The target was a Uma2 family endonuclease from Cyanophyceae.

Target sequence: MTPLPEHEVAKIFIADFIKILLEELSIDFWPLGSTTFKNKAMWQGIEPDDCFYIQNEAAVRQKDRLDLATDPPPDLALEVDVTSPTNREIYEGLKVPELWQFNRGKLTIYLLQDNGKYVESTQSAIFPNLPVVDVIPVYLERAKIEGRNQTMRAFRAWVSSETGFLA

Starting nanobody, numbered sequentially along the chain: QVQLQESGGGLVQAGGSLRLSCAASGITSDILFMAWYRQTPGKQRERIAIIFEDGAKLYVDSVKGRFTISRDDAKNTMYLQMNSLIPEDTAVYYCNLVGGVEDKSEKFWGRGTQVTVSS

Predicted complex (target, then binder):
Amino acid sequence: MTPLPEHEVAKIFIADFIKILLEELSIDFWPLGSTTFKNKAMWQGIEPDDCFYIQNEAAVRQKDRLDLATDPPPDLALEVDVTSPTNREIYEGLKVPELWQFNRGKLTIYLLQDNGKYVESTQSAIFPNLPVVDVIPVYLERAKIEGRNQTMRAFRAWVSSETGFLA
Amino acid sequence: QVQLQESGGGLVQAGGSLRLSCAASGITSDILFMAWYRQTPGKQRERIAIIFEDGAKLYVDSVKGRFTISRDDAKNTMYLQMNSLIPEDTAVYYCNLVGGVEDKSEKFWGRGTQVTVSS
Repeated sequence: MTPLPEHEVAKIFIADFIKILLEELSIDFWPLGSTTFKNKAMWQGIEPDDCFYIQNEAAVRQKDRLDLATDPPPDLALEVDVTSPTNREIYEGLKVPELWQFNRGKLTIYLLQDNGKYVESTQSAIFPNLPVVDVIPVYLERAKIEGRNQTMRAFRAWVSSETGFLA
Repeated sequence: QVQLQESGGGLVQAGGSLRLSCAASGITSDILFMAWYRQTPGKQRERIAIIFEDGAKLYVDSVKGRFTISRDDAKNTMYLQMNSLIPEDTAVYYCNLVGGVEDKSEKFWGRGTQVTVSS
């Protein structure tokens, strides 16, 4: 199946915005893209559009293969154009702490609770002091008009100025 | 607290012009962007123009070339110059502001101003 260009642009550019956030906030991470993760207890697997390791980045960056029986899940997974509750249940079972879903211009964040279920949040637990739910969709629109590099530079400049407030 | 006050709406004949203003007060953090939305009865609110802190501007196709967003940073006021108005521009227009970290993901909205374009 050939993915639609609009889907690929959203997937890649949102992941780039996440990388800029992590870089400017000095949060070490390891991106693993569309790695397939299996939940053996559910006899299911899932392949996010992108994913990021933060808490265990050093441990996973040297591995050629991951097995969630012995390796931690990613801290953040990204899904674009997915609305299925079944996918959220798979991520819950894998214990992914934060899931981003982008659909029809709207970013929705799900945070895993102590009871093992997601709740929708207007704030990221990874980026709690930045309004990413509002900002990421608007910068994605900007990128489609002004081009990637100009937009990524503007986004990085904005994040950098906001980290000055956090210090 | 941030407060947004729109003004400049009203009744205008097709082909005419209006200038909307949105005065922002109570701002304690950097503004990331300000935007104009509009809503017609029975439809979802639509973002039609946005101005970023660095001056970059985006427009939806239906208003591009006819509407101009601008901002006076000294007055914390955003404007929407609306030229060549058509009846399809009839809507309630809302000012939107997304601010910096002290307000944490908060969106601020004005109460809206009615624009009615008669044929």

None of these binders was made or assayed, so every structure and binding effect described is a prediction.

## Variant 1: D54S

The CDR2 mutation D54S underperformed the starting template in silico. Binder Asp54 had formed a salt bridge with target Arg142, whereas the serine variant could not be placed reliably on the target. Serine is shorter and neutral, so the lost charge pair was a likely cause.

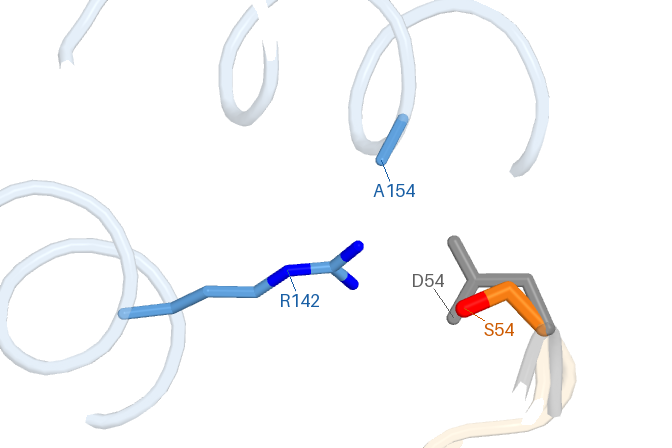
D54S laid onto the template's pose, with the old side chain in gray, the new one in orange, and target Arg142 and Ala154 in blue. In every panel, a dashed line is a polar contact in that particular model; the text follows the consensus of the predictions, so the two can differ.

## Variant 2: L58K

L58K, also in CDR2, underperformed in silico. Binder Leu58 had rested against target Glu141, Arg142 and Ile145, but lysine left the binding geometry uncertain. Although lysine might have paired with the glutamate, it would also have brought positive charge close to an arginine and a nonpolar isoleucine.

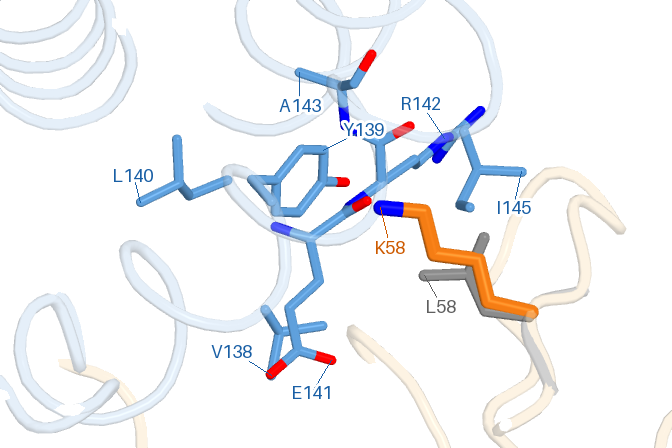
L58K overlaid on the template's pose, near target Glu141, Arg142 and Ile145.

## Variant 3: F33L and F52Y

Together, F33L in CDR1 and F52Y in CDR2 underperformed in silico. Both binder phenylalanines had touched target Val138, and Phe52 also reached target Tyr139 and Arg142. No dependable complex emerged. Removing one ring or making the other more polar could have disturbed this hydrophobic cluster, but the pair did not distinguish the two effects.

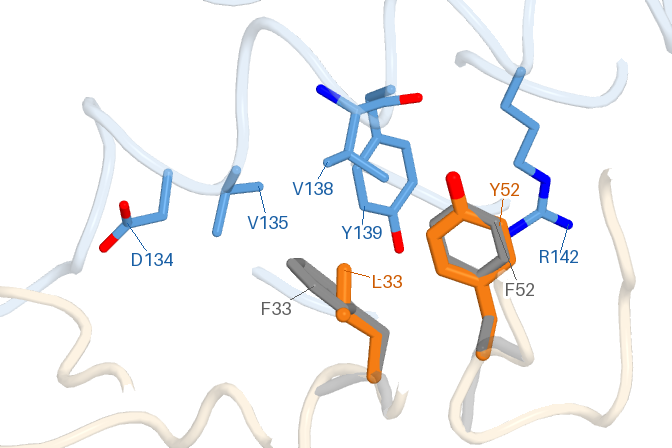
F33L and F52Y on the template's pose, with target Val138, Tyr139 and Arg142.

## Variant 4: A56L

With A56L in CDR2, the nanobody underperformed the template in silico. Binder Ala56 had only grazed target Arg142 and Glu146, and the leucine's contacts could not be assigned with confidence. A larger nonpolar group may have fitted poorly beside these charged residues.

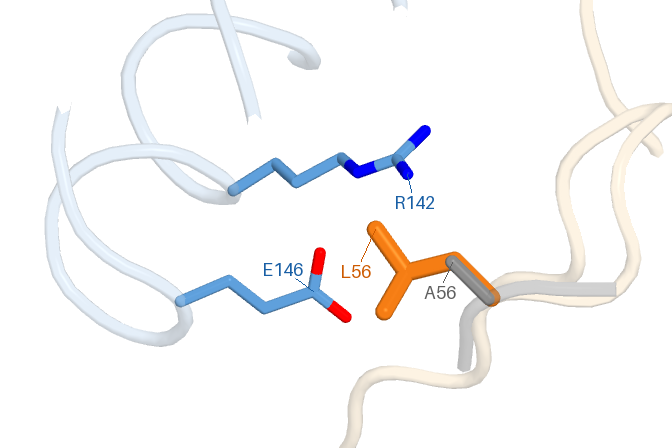
A56L superimposed on the template's pose, beside target Arg142 and Glu146.

## Variant 5: F52Y

On its own, F52Y underperformed in silico. Binder Phe52 had lain against target Val138, Tyr139 and Arg142, while the tyrosine variant had no well-defined placement. Tyrosine differs by just a hydroxyl, which suggested that this site tolerated little extra polarity or length at the ring's tip.

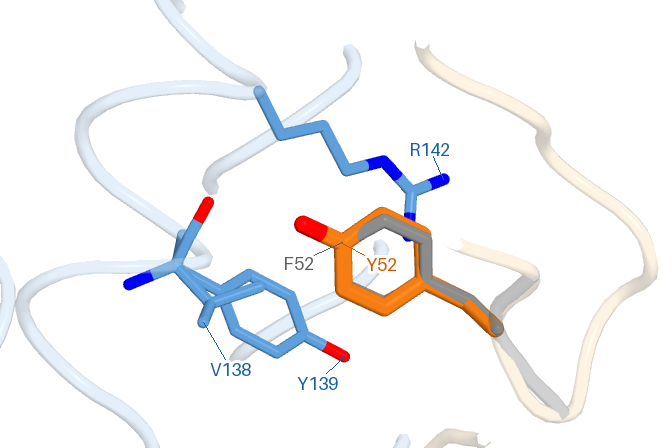
F52Y on the template's pose, among target Val138, Tyr139 and Arg142.

## Variant 6: F52Y and G99E

Pairing F52Y with the CDR3 mutation G99E gave a variant that underperformed in silico. Binder Gly99 had made only glancing contact with target Pro131, and the new complex was too uncertain to interpret. Glutamate did not rescue the tyrosine mutation, although its own effect remained unknown.

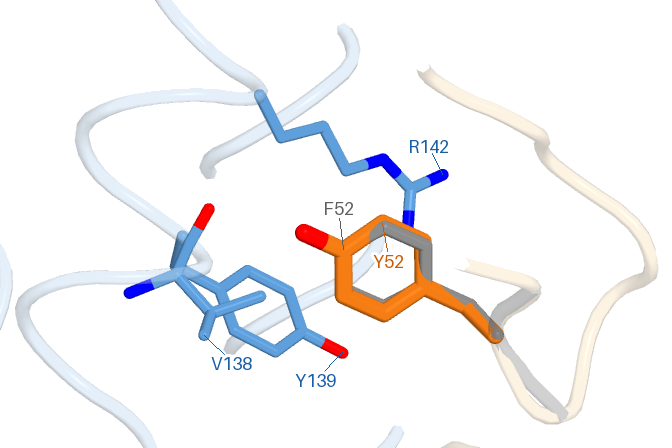
F52Y from the double mutant, laid onto the template's pose by target Val138, Tyr139 and Arg142.

## Variant 7: D54Y

D54Y underperformed the template in silico. It removed the binder's salt bridge to target Arg142, and no trustworthy arrangement took its place. Since neither a small nor a large neutral residue had matched aspartate, the negative charge was probably what mattered.

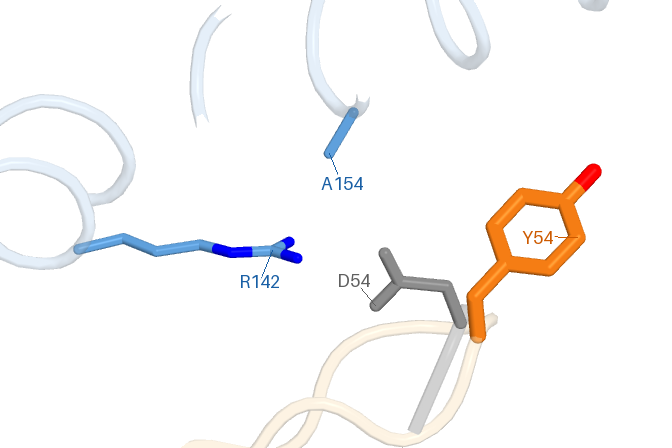
D54Y overlaid on the template's pose, with target Arg142 and Ala154.

## Variant 8: L58F

The L58F variant underperformed in silico. Binder Leu58's packing against target Glu141, Arg142 and Ile145 gave way to an uncertain placement. Phenylalanine is also nonpolar, so the site appeared to depend on leucine's size or branched shape as well as its hydrophobicity.

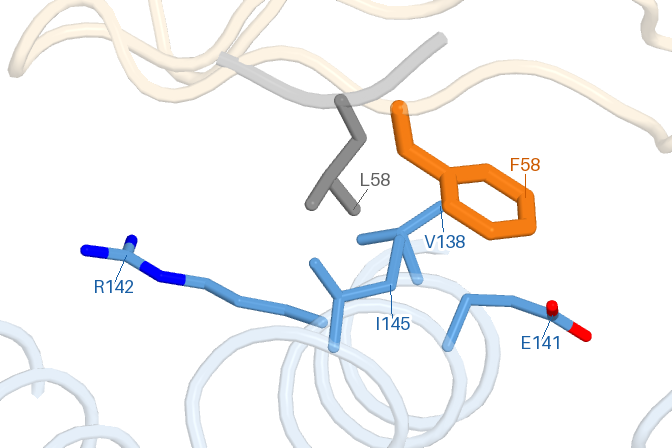
L58F with target Val138, Glu141, Arg142 and Ile145.

## Variant 9: I50R and G99Y

I50R in CDR2, combined with G99Y in CDR3, underperformed in silico. Binder Ile50 had leaned on target Val138, while binder Gly99 had scarcely reached target Pro131. The variant did not dock convincingly. Placing a charge against valine was a plausible cost, but replacing flexible glycine with a bulky ring could also have contributed.

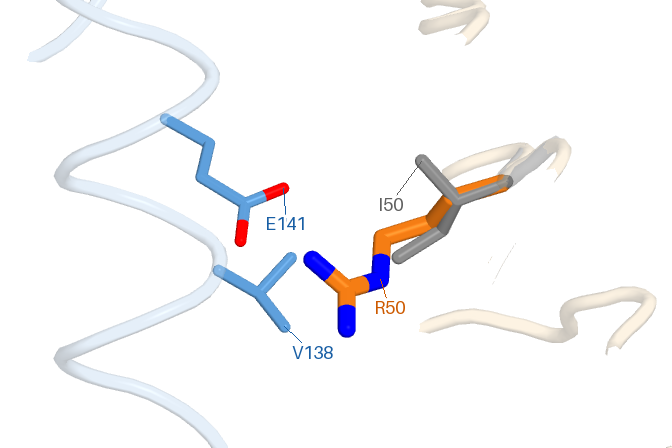
I50R on the template's pose, beside target Val138 and Glu141.

## Variant 10: L58E and S105A

A variant carrying L58E and the CDR3 mutation S105A underperformed in silico. Its contacts were unresolved. Glutamate at binder position 58 might have repelled target Glu141, which leucine had touched, and alanine removed the hydroxyl from binder Ser105 beside target Pro131. Neither change was isolated, although the result agreed with a preference for leucine at position 58.

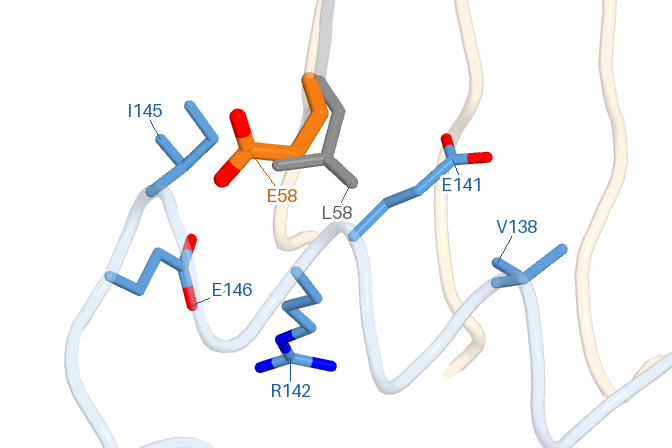
L58E superimposed on the template's pose, near target Glu141, Arg142, Ile145 and Glu146.

## Variant 11: S105T

S105T performed about as well as the template in silico and was not retained. Threonine preserved binder Ser105's contact with target Pro131 and added a hydrogen bond to target Glu162 as the nanobody shifted position. The extra bond brought no clear predicted benefit, perhaps because it merely replaced bonds to water.

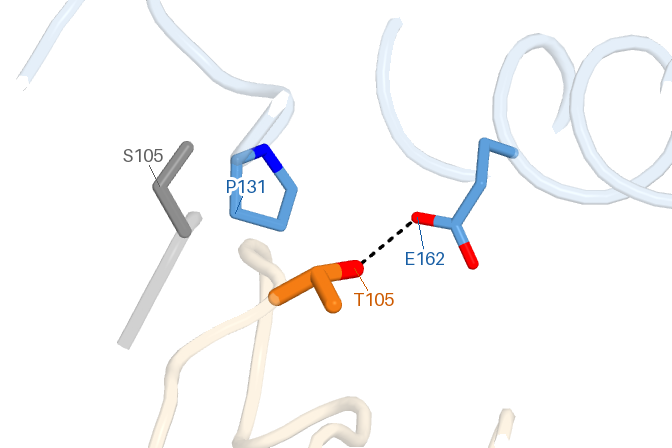
S105T with target Pro131 and Glu162, the old binder laid onto the new pose.

## Variant 12: V98L

The CDR3 mutation V98L outperformed the starting design by a wide margin in silico, and this variant became the template. Binder Val98 had touched target Pro131 and Asp134; leucine kept only the proline contact, and the nanobody shifted on the target. These contacts alone did not explain the gain. The longer nonpolar side chain may have allowed the whole interface to seat more favorably.

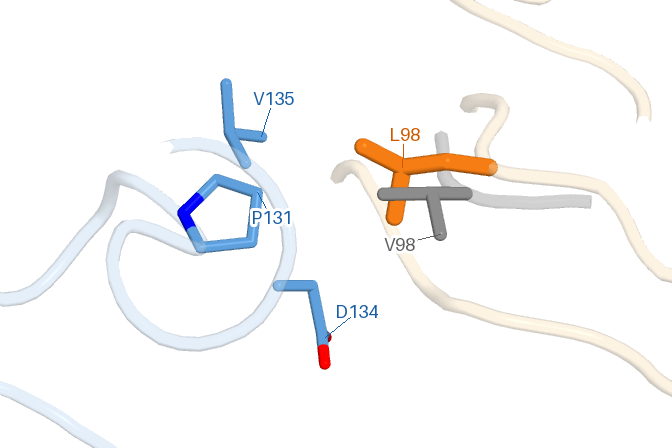
V98L beside target Pro131, Asp134 and Val135.

## Variant 13: F52Y

Introduced into the V98L template, F52Y greatly underperformed in silico. Binder Tyr52 retained the packing against target Val138, Tyr139 and Arg142 and added a hydrogen bond to that valine's backbone. Binder Glu53 also gained a hydrogen bond to target Tyr139.

The added bonds offered no obvious reason for the decline, though burying the hydroxyl may have cost more than they repaid. Phenylalanine was favored in both templates and stayed.

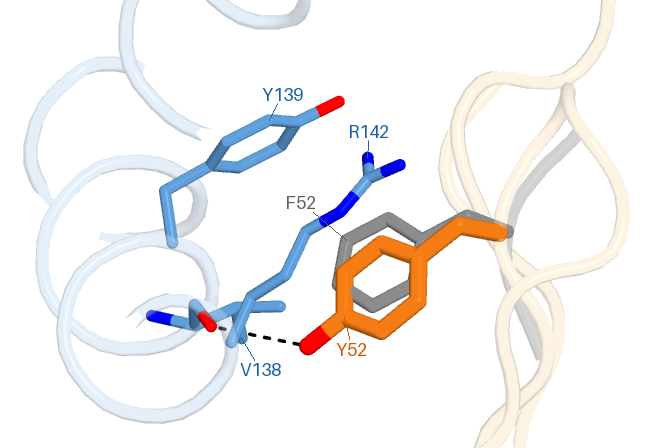
F52Y among target Val138, Tyr139 and Arg142.

## Variant 14: L32F

L32F, in CDR1, outperformed the template in silico and was carried forward with V98L. Binder Leu32 had contacted target Val135 and Trp158, whereas phenylalanine met target Pro131, Trp158 and Glu162. Binder Lys104 gained a salt bridge to that glutamate, although binder Asp30 brought a like charge near it. The broader ring and the new charge pair may together have outweighed the repulsion.

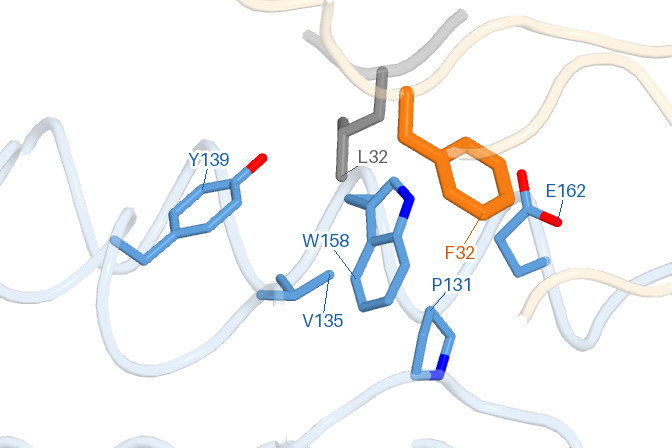
L32F with target Pro131, Val135, Trp158 and Glu162.

## Variant 15: I31N and E53P

The combination of I31N in CDR1 and E53P in CDR2 outperformed the template in silico, and both were kept. Binder Ile31 had lacked a consistent partner, but asparagine formed hydrogen bonds to target Ser161 and Glu162. Binder Pro53, like the glutamate before it, only brushed target Trp158.

Nearby, binder Phe33 gained packing against target Tyr139 and Trp158, while binder Phe32 lost its contacts with target Pro131 and Trp158. Binder Asp30 no longer lay close to target Glu162. New hydrogen bonds, reduced repulsion and a proline-stiffened loop could all have helped, so neither mutation could be credited alone.

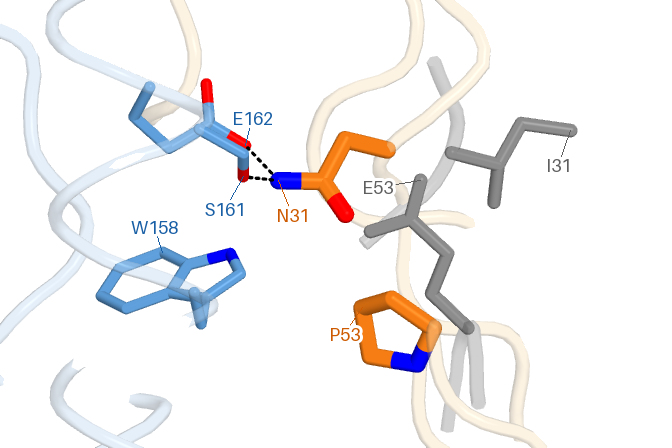
I31N and E53P with target Trp158, Ser161 and Glu162, the old binder overlaid on the new pose.

## What the predictions favored

The best design carried I31N, L32F, E53P and V98L. It far outperformed the starting nanobody in silico, and its interface was predicted with confidence.

Final sequence: QVQLQESGGGLVQAGGSLRLSCAASGITSDNFFMAWYRQTPGKQRERIAIIFPDGAKLYVDSVKGRFTISRDDAKNTMYLQMNSLIPEDTAVYYCNLLGGVEDKSEKFWGRGTQVTVSS

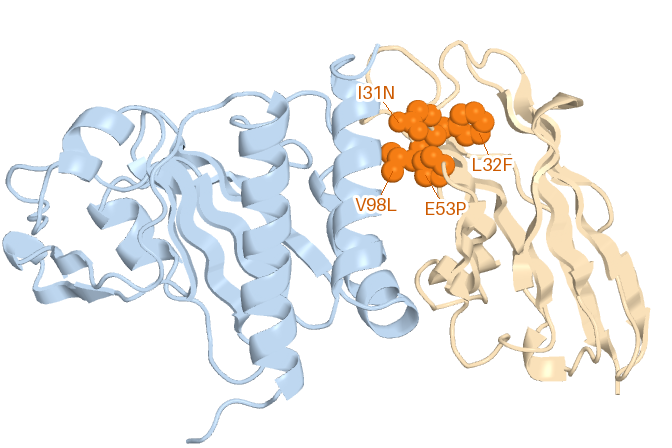
The final complex, with the target in pale blue, the binder in pale orange and the mutated side chains as orange spheres.

The predictions favored a nonpolar center. Binder Phe33, Ile50 and Phe52 together covered target Val135, Val138, Tyr139 and Trp158. Leucine suited binder position 58, against target Glu141 and Arg142, and position 98, where it touched both target Pro131 and Asp134 in the final model. Phenylalanine was preferred to leucine at binder position 32, although its contacts depended on the surrounding sequence.

Around this center, the models favored complementary charges: binder Asp54 with target Arg142, binder framework residue Arg47 with target Glu141, binder Lys104 with target Glu162, and binder Lys107 with target Asp134. Small polar residues supplied hydrogen bonds, from binder Asn31 to target Ser161 and Glu162, and from binder Ser105 to target Gln123.

On the binder, the predictions argued against tyrosine at position 52, loss of the charge at 54, leucine at 56, and lysine or phenylalanine at 58. F33L, I50R, L58E, S105A and larger residues at 99 were disfavored only in combinations. An added hydrogen bond was not by itself a reliable sign of stronger predicted binding.